The target is a bacterial DUF3850 domain-containing protein, possibly a single domain of a longer chain. Its binding site combines a short helix, exposed strand residues and several loops, and the binder set against it was a helical miniprotein of 92 residues.

Target sequence: MNHELKTWPPYYQAIIDGKKRFEIRKNDRCFSIGDVLRLREYDPAKELDPITEKYTGRYCYVRVDYVLSDFLALEEDYVAMSITLIN

Starting binder: SEFKELIKEYDELELPGMAEAAQLARIIIKNGAEKKFREMAEDLLKLELEYFKKNGDKEGIEKFRSALEKLNELVEKHGFKKFEKVEELLKQ

Structure prediction before any mutation:
């Protein structure tokens, strides 16, 4: 299943550089192992565009390799995911 | 929980790095300090601060400073070290 997530520029860059291999997000989409995430670079400092909004135009795909859910150390509504860059 | 309210506040303030770091801090507290989780949290915080500095966002830096103070108080309350390296970067 595919999901789309906003990712601020420094975290986007860390992910494509292979330095950030995880995401901790509110589980509002039922993330599962094998899911593909489309991470769209979203810059709050960008001027709002009527078409592109605050998206910079960069995006990447990552695969969810593992999902840590119902883990007592995380807040109830959250999951931790390991991710691998696709490309 | 105290982390739930803090994380919700950080999401509303648009501090996603601080919010993710707070989740990692919760993991550290609940499972005992793990060097890797602390390093991950520190990296997220440094990236967010650098983003605000790079953009000349004085309001963002002040939000970050206030948020870090609250996170550090909570982490210390639970017997773990503050994110002191990030505090030092705020002084630069």

The structures here were all computed, so every effect on binding is a prediction and none is a measurement.

In the starting model, the binder's second helix lay across target Phe22 and Ile24 and reached the loop from Leu72 to Glu75. Its third helix covered target Trp8, Pro9, Pro10 and Tyr11, while its first helix met target Glu75 and Tyr78. Each mutant carried a single replacement in the binder, made on the best design so far and compared with it.

The first mutant, L47F, was disfavored by the calculation. Leu47, in the binder's third helix, had rested against target Pro10 and Tyr11. Phenylalanine kept Tyr11 and reached Ala14, but lost Pro10. Both side chains are hydrophobic, so the difference was probably one of shape, with the branched leucine fitting beside the proline better than a flat ring.

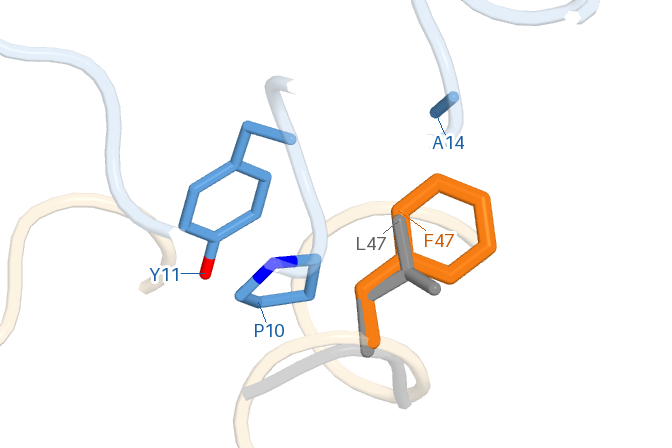
L47F beside target Pro10, Tyr11 and Ala14, with the old side chain in gray, the new one in orange and target residues in blue. Only one of the repeated predictions is pictured each time, with dashes for its possible hydrogen bonds; a bond that most other predictions lack is treated as absent in the text.

Y51I was predicted to be strongly deleterious. Tyr51, a turn further along the same helix, had laid its ring against target Trp8, Pro9 and Pro10 while hydrogen bonding to Asp43 and the backbone of Ala45. With isoleucine, the model could not place the binder reliably, so there were no new contacts to read. Isoleucine has neither a ring nor a hydroxyl, and the loss of either could have mattered.

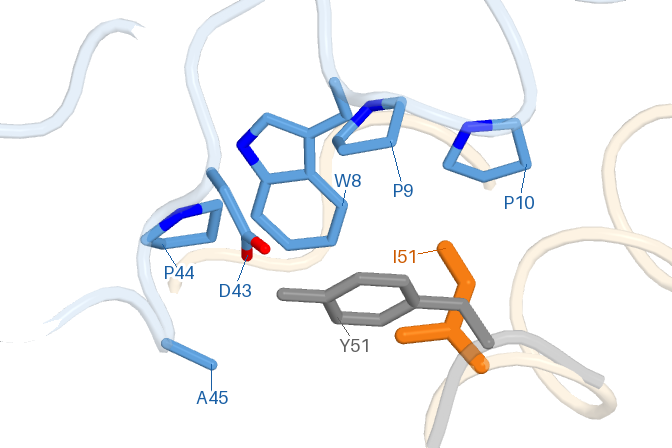
Y51I with target Trp8, Pro9, Pro10, Asp43, Pro44 and Ala45.

E20L made the binder less likely to bind, by the model. Glu20, in the second helix, had formed a salt bridge with target Lys20 and a hydrogen bond to the backbone of Ile24. It also touched Phe22 and Ile24, and sat near the like charge of Glu23. The leucine mutant had no dependable docked arrangement. A nonpolar side chain would remove that repulsion, but presumably at the greater cost of leaving polar target groups without a partner.

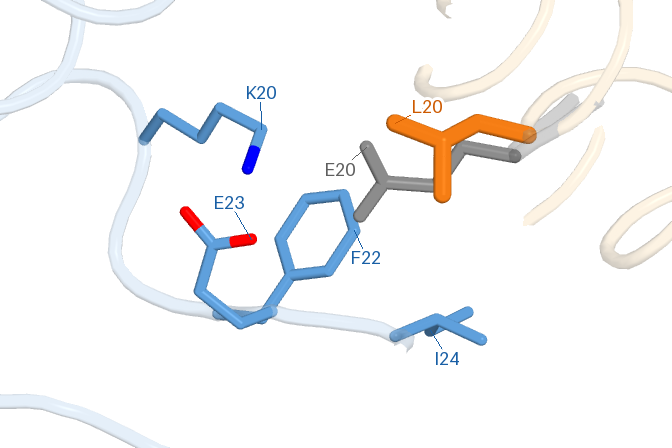
E20L among target Lys20, Phe22, Glu23 and Ile24.

For E14D, the predicted effect was neutral. Glu14, in the loop between the binder's first two helices, leaned on target Trp8, and aspartate did the same. With the charge and the contact both preserved, the shorter side chain seemed to cost nothing, and Glu14 was retained.

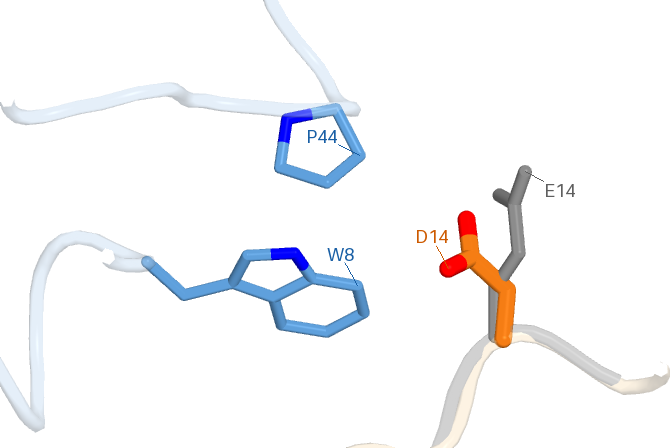
E14D near target Trp8 and Pro44.

The predicted effect of E48R was negative. Glu48, in the third helix, had hydrogen bonded to target Tyr11, whereas arginine lay against Trp8. Binder Gln23 gained a contact with target Leu74, but binder Gly17 lost its backbone hydrogen bond to Tyr11, Leu47 lost Pro10, and Tyr51 lost its bond to the Ala45 backbone. A carboxylate is a good acceptor for a tyrosine hydroxyl, and exchanging it for a long cation appeared to unsettle the surrounding patch.

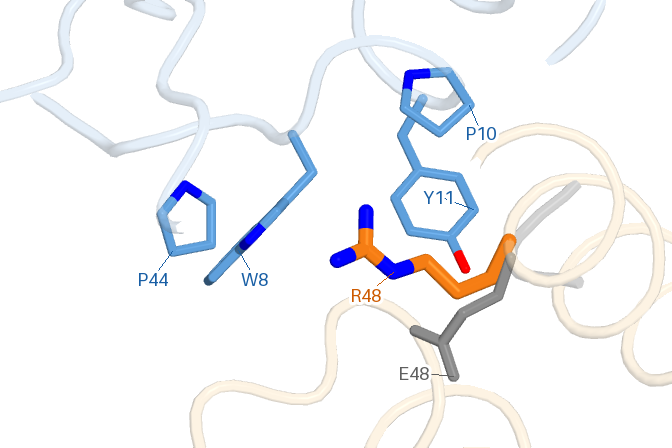
E48R with target Trp8, Pro10, Tyr11 and Pro44.

The calculation strongly disfavored Y51L. As with isoleucine, no trustworthy complex emerged to replace the one in which binder Tyr51 linked the target's Trp8 and prolines to Asp43 and Ala45. Moving the branch point made no useful difference, which suggested that an aliphatic side chain could not supply the tyrosine's combination of reach, flat surface and hydrogen bonding.

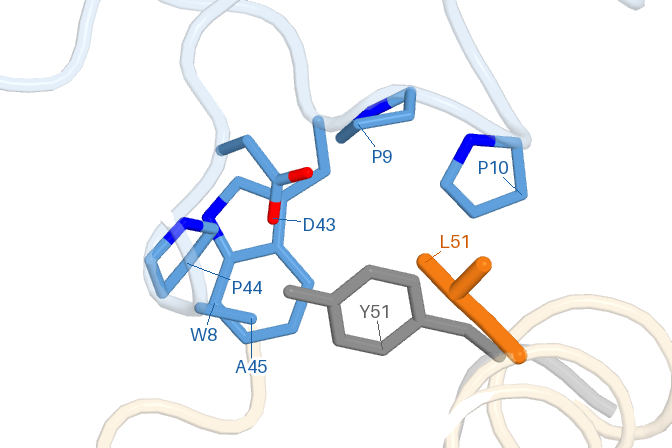
Y51L laid onto the earlier design's pose, with target Trp8, Pro9, Pro10, Asp43, Pro44 and Ala45.

A19V was predicted to be strongly beneficial. Ala19, in the second helix, had made no persistent contact with the target, but valine reached the ring of target Tyr78. Binder Gln23 also picked up target Leu74, while binder Asp11 lost its hydrogen bond to Tyr78 and binder Glu20 lost contact with Phe22. The added methyl groups probably filled a gap beside the aromatic ring, and that burial seemed to outweigh the losses. This became the best design so far, and later mutants all carried Val19.

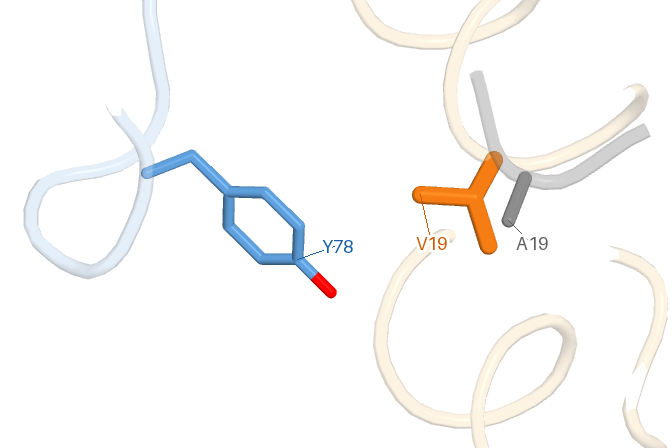
A19V next to target Tyr78.

With R26Q, the model judged binding less likely. Arg26, in the second helix, had hydrogen bonded to the backbones of target Leu72 and Ala73, lain along Leu74 and Glu75, and formed a salt bridge with Glu75. Glutamine kept only the bond to the Ala73 backbone. Being shorter and uncharged, it engaged much less of the loop, although this mutant alone could not show which loss mattered.

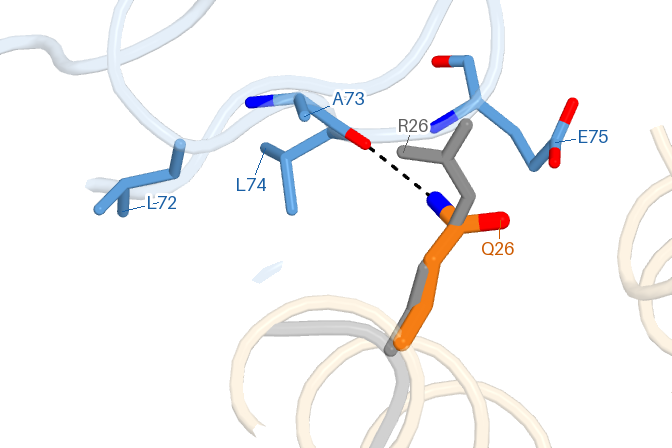
R26Q against target Leu72, Ala73, Leu74 and Glu75.

K46L left the prediction essentially unchanged. Position 46 lies in the binder's third helix, and neither lysine nor leucine had a lasting contact with the target there. Trading a charge for a hydrophobic group offered the interface nothing, and the lysine stayed.

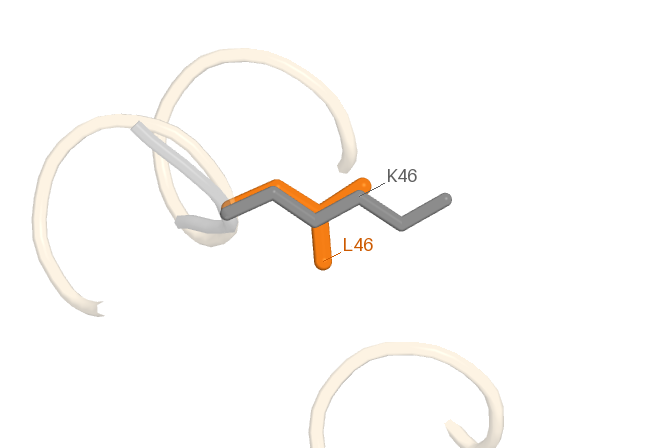
K46L, with no target residue close enough to be drawn.

E20Q was predicted to be neutral. Glutamine turned binder Glu20's salt bridge with target Lys20 into a hydrogen bond and still touched Ile24. It lost the bond to the Ile24 backbone, but also removed the like charge next to Glu23, so these effects may have cancelled. Read alongside E20L, this suggested that the position needed a polar group more than a negative charge. Glu20 remained in the design.

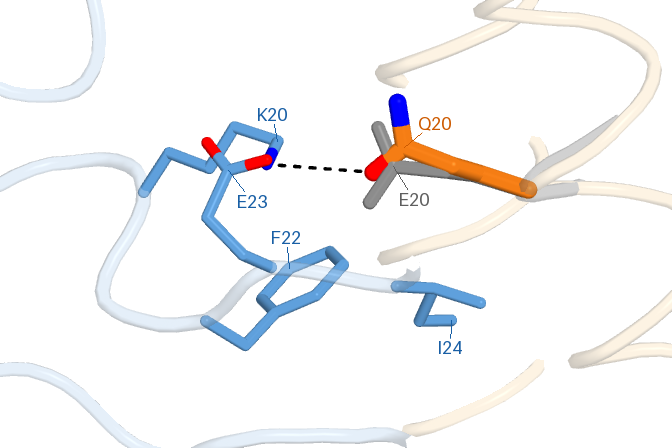
E20Q with target Lys20, Phe22, Glu23 and Ile24.

L24E had a large negative predicted effect. Leu24, in the binder's second helix, had nestled against target Phe22 and Ile24, and glutamate held on to Ile24 alone. Besides giving up the aromatic contact, the replacement put a carboxylate on a hydrophobic patch, where shedding its water would probably be costly.

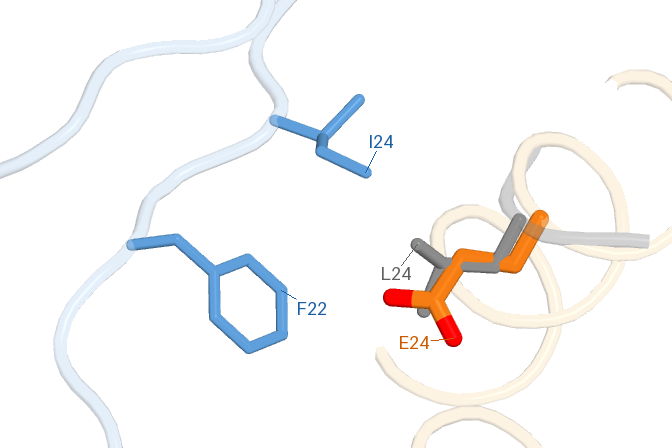
L24E facing target Phe22 and Ile24.

The calculation favored I28M. Neither isoleucine nor methionine at this position in the second helix made steady contact with the target, so the contacts did not explain the gain. Methionine is more flexible and generally suits a helix better than a beta-branched residue, so an effect within the binder was possible. The mutant became the best design so far, and Met28 was carried forward with Val19.

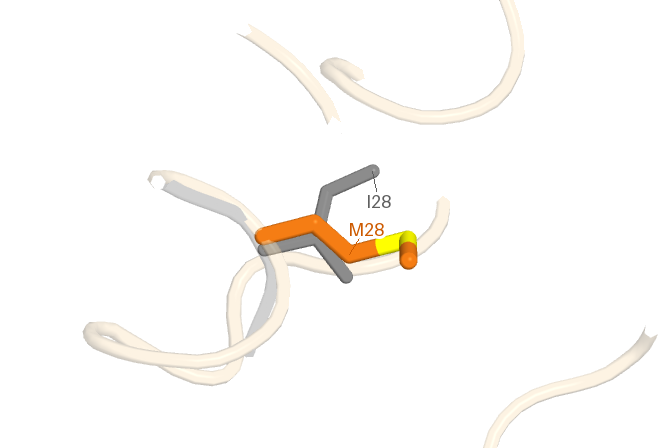
I28M, with no target residue near enough to be shown.

R26I came out about even in the calculation. In this background, binder Arg26 had hydrogen bonded to the backbones of target Ala73 and Leu74, touched both residues, and formed its salt bridge with Glu75. Isoleucine kept only a nonpolar contact with Glu75. The binder's first helix also changed partners: Ser1 and Lys4 let go of target Glu75, Phe3 met it instead, and Lys4 and Ile7 reached target Glu76.

Those new contacts may have compensated in a way not seen with glutamine. The salt bridge was therefore not indispensable in the model, but losing it brought no gain, and Arg26 was kept.

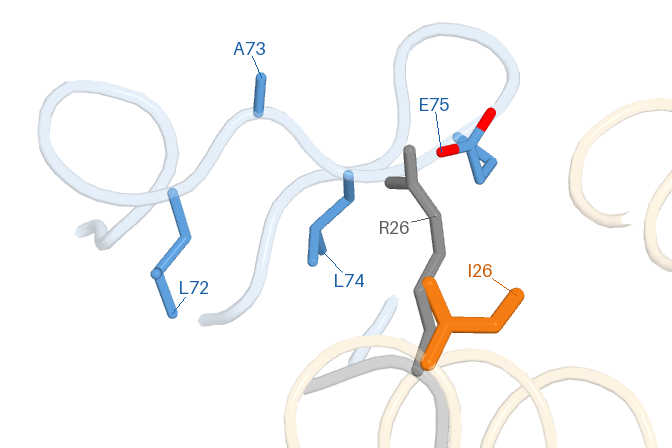
R26I beside target Leu72, Ala73, Leu74 and Glu75.

L13G had no appreciable predicted effect. Leu13, at the end of the binder's first helix, had no regular target contact, and glycine only grazed target Trp8. Binder Glu12 gained a salt bridge with target Arg25, while binder Lys4 lost its backbone hydrogen bond to Glu75. A more flexible backbone may have allowed one interaction to be traded for another, and the replacement was not adopted.

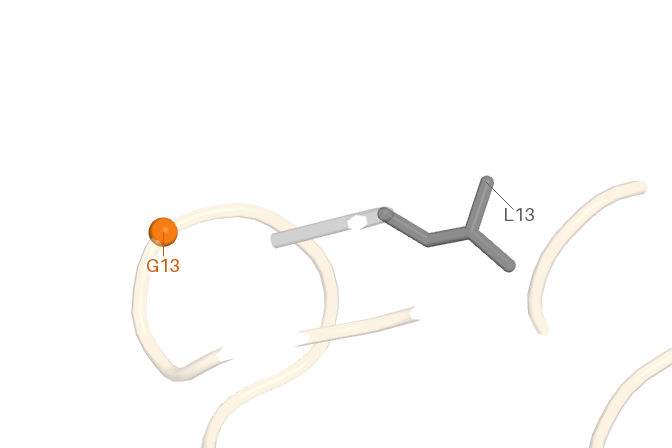
L13G with the old binder laid onto the new pose and no target residue close enough to be drawn.

By the model, E48H was much less likely to bind. Like arginine, histidine gave up binder Glu48's hydrogen bond to target Tyr11 and settled against Trp8. Binder Leu44 gained a backbone hydrogen bond to Tyr11, but Leu47 lost Pro10, and both Tyr51's hydrogen bond and Asn55's contact with target Ala45 disappeared. The shared pattern suggested that glutamate helped seat the third helix, and that touching Trp8 was a poor substitute.

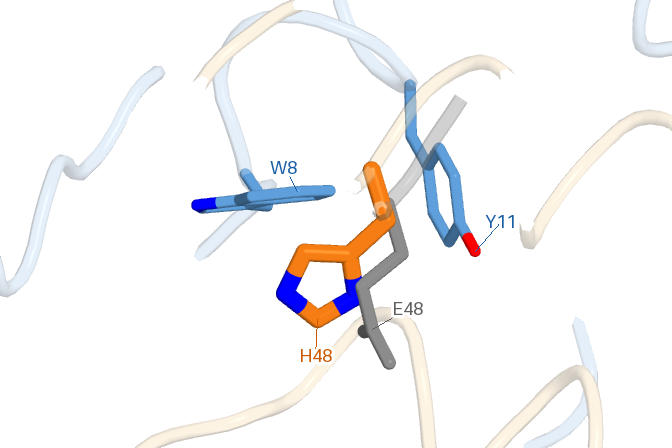
E48H near target Trp8 and Tyr11.

L24F was strongly disfavored by the calculation. Phenylalanine touched target Phe22 and Ile24 just as binder Leu24 had, so the contacts alone gave no reason for the drop. The larger, rigid ring may have crowded the interface or the binder's own helices. Together with L24E, it suggested that both size and hydrophobicity mattered here.

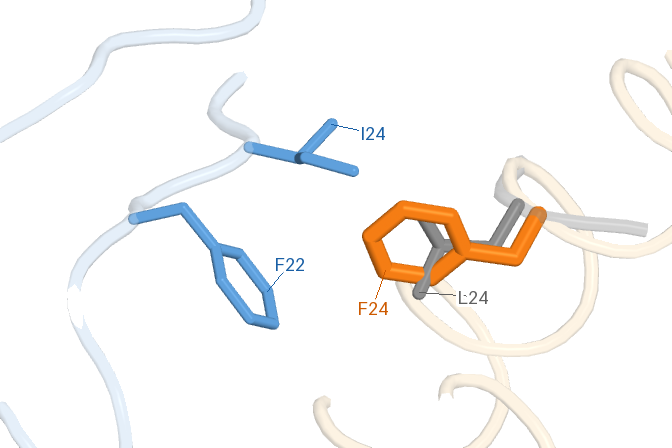
L24F against target Phe22 and Ile24.

The best design overall was A19V+I28M, which was strongly favored over the start and had a confidently modeled interface.

Final binder: SEFKELIKEYDELELPGMVEAAQLARIMIKNGAEKKFREMAEDLLKLELEYFKKNGDKEGIEKFRSALEKLNELVEKHGFKKFEKVEELLKQ

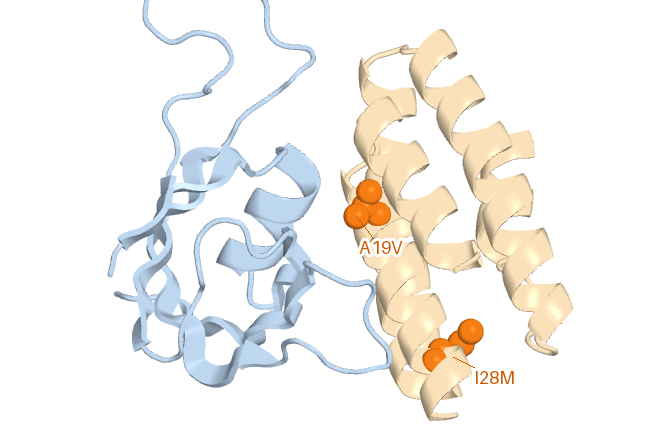
The final complex, with the target in pale blue, the binder in pale orange and the side chains changed by A19V+I28M as orange spheres.

For this target, the predictions favor closely fitted hydrophobic side chains supported by polar anchors. On the binder's second helix, that means a small branched residue such as Val19 against target Tyr78, Leu24 on target Phe22 and Ile24, and glutamate or glutamine at position 20 facing target Lys20. Arginine at position 26 suits the loop around target Glu75, though isoleucine was tolerated, and methionine is preferred at position 28 for reasons the interface does not reveal. On the third helix, they favor Leu47 against target Pro10 and Tyr11, Glu48 bonding to Tyr11, and Tyr51 linking Trp8 and the prolines to Asp43 and Ala45.

The replacements to avoid, by the model, are aliphatic residues at binder position 51, phenylalanine at 24 or 47, glutamate at 24, leucine at 20, glutamine at 26, and arginine or histidine at 48. Positions 13, 14 and 46 tolerated the changes tried, but offered no predicted gain.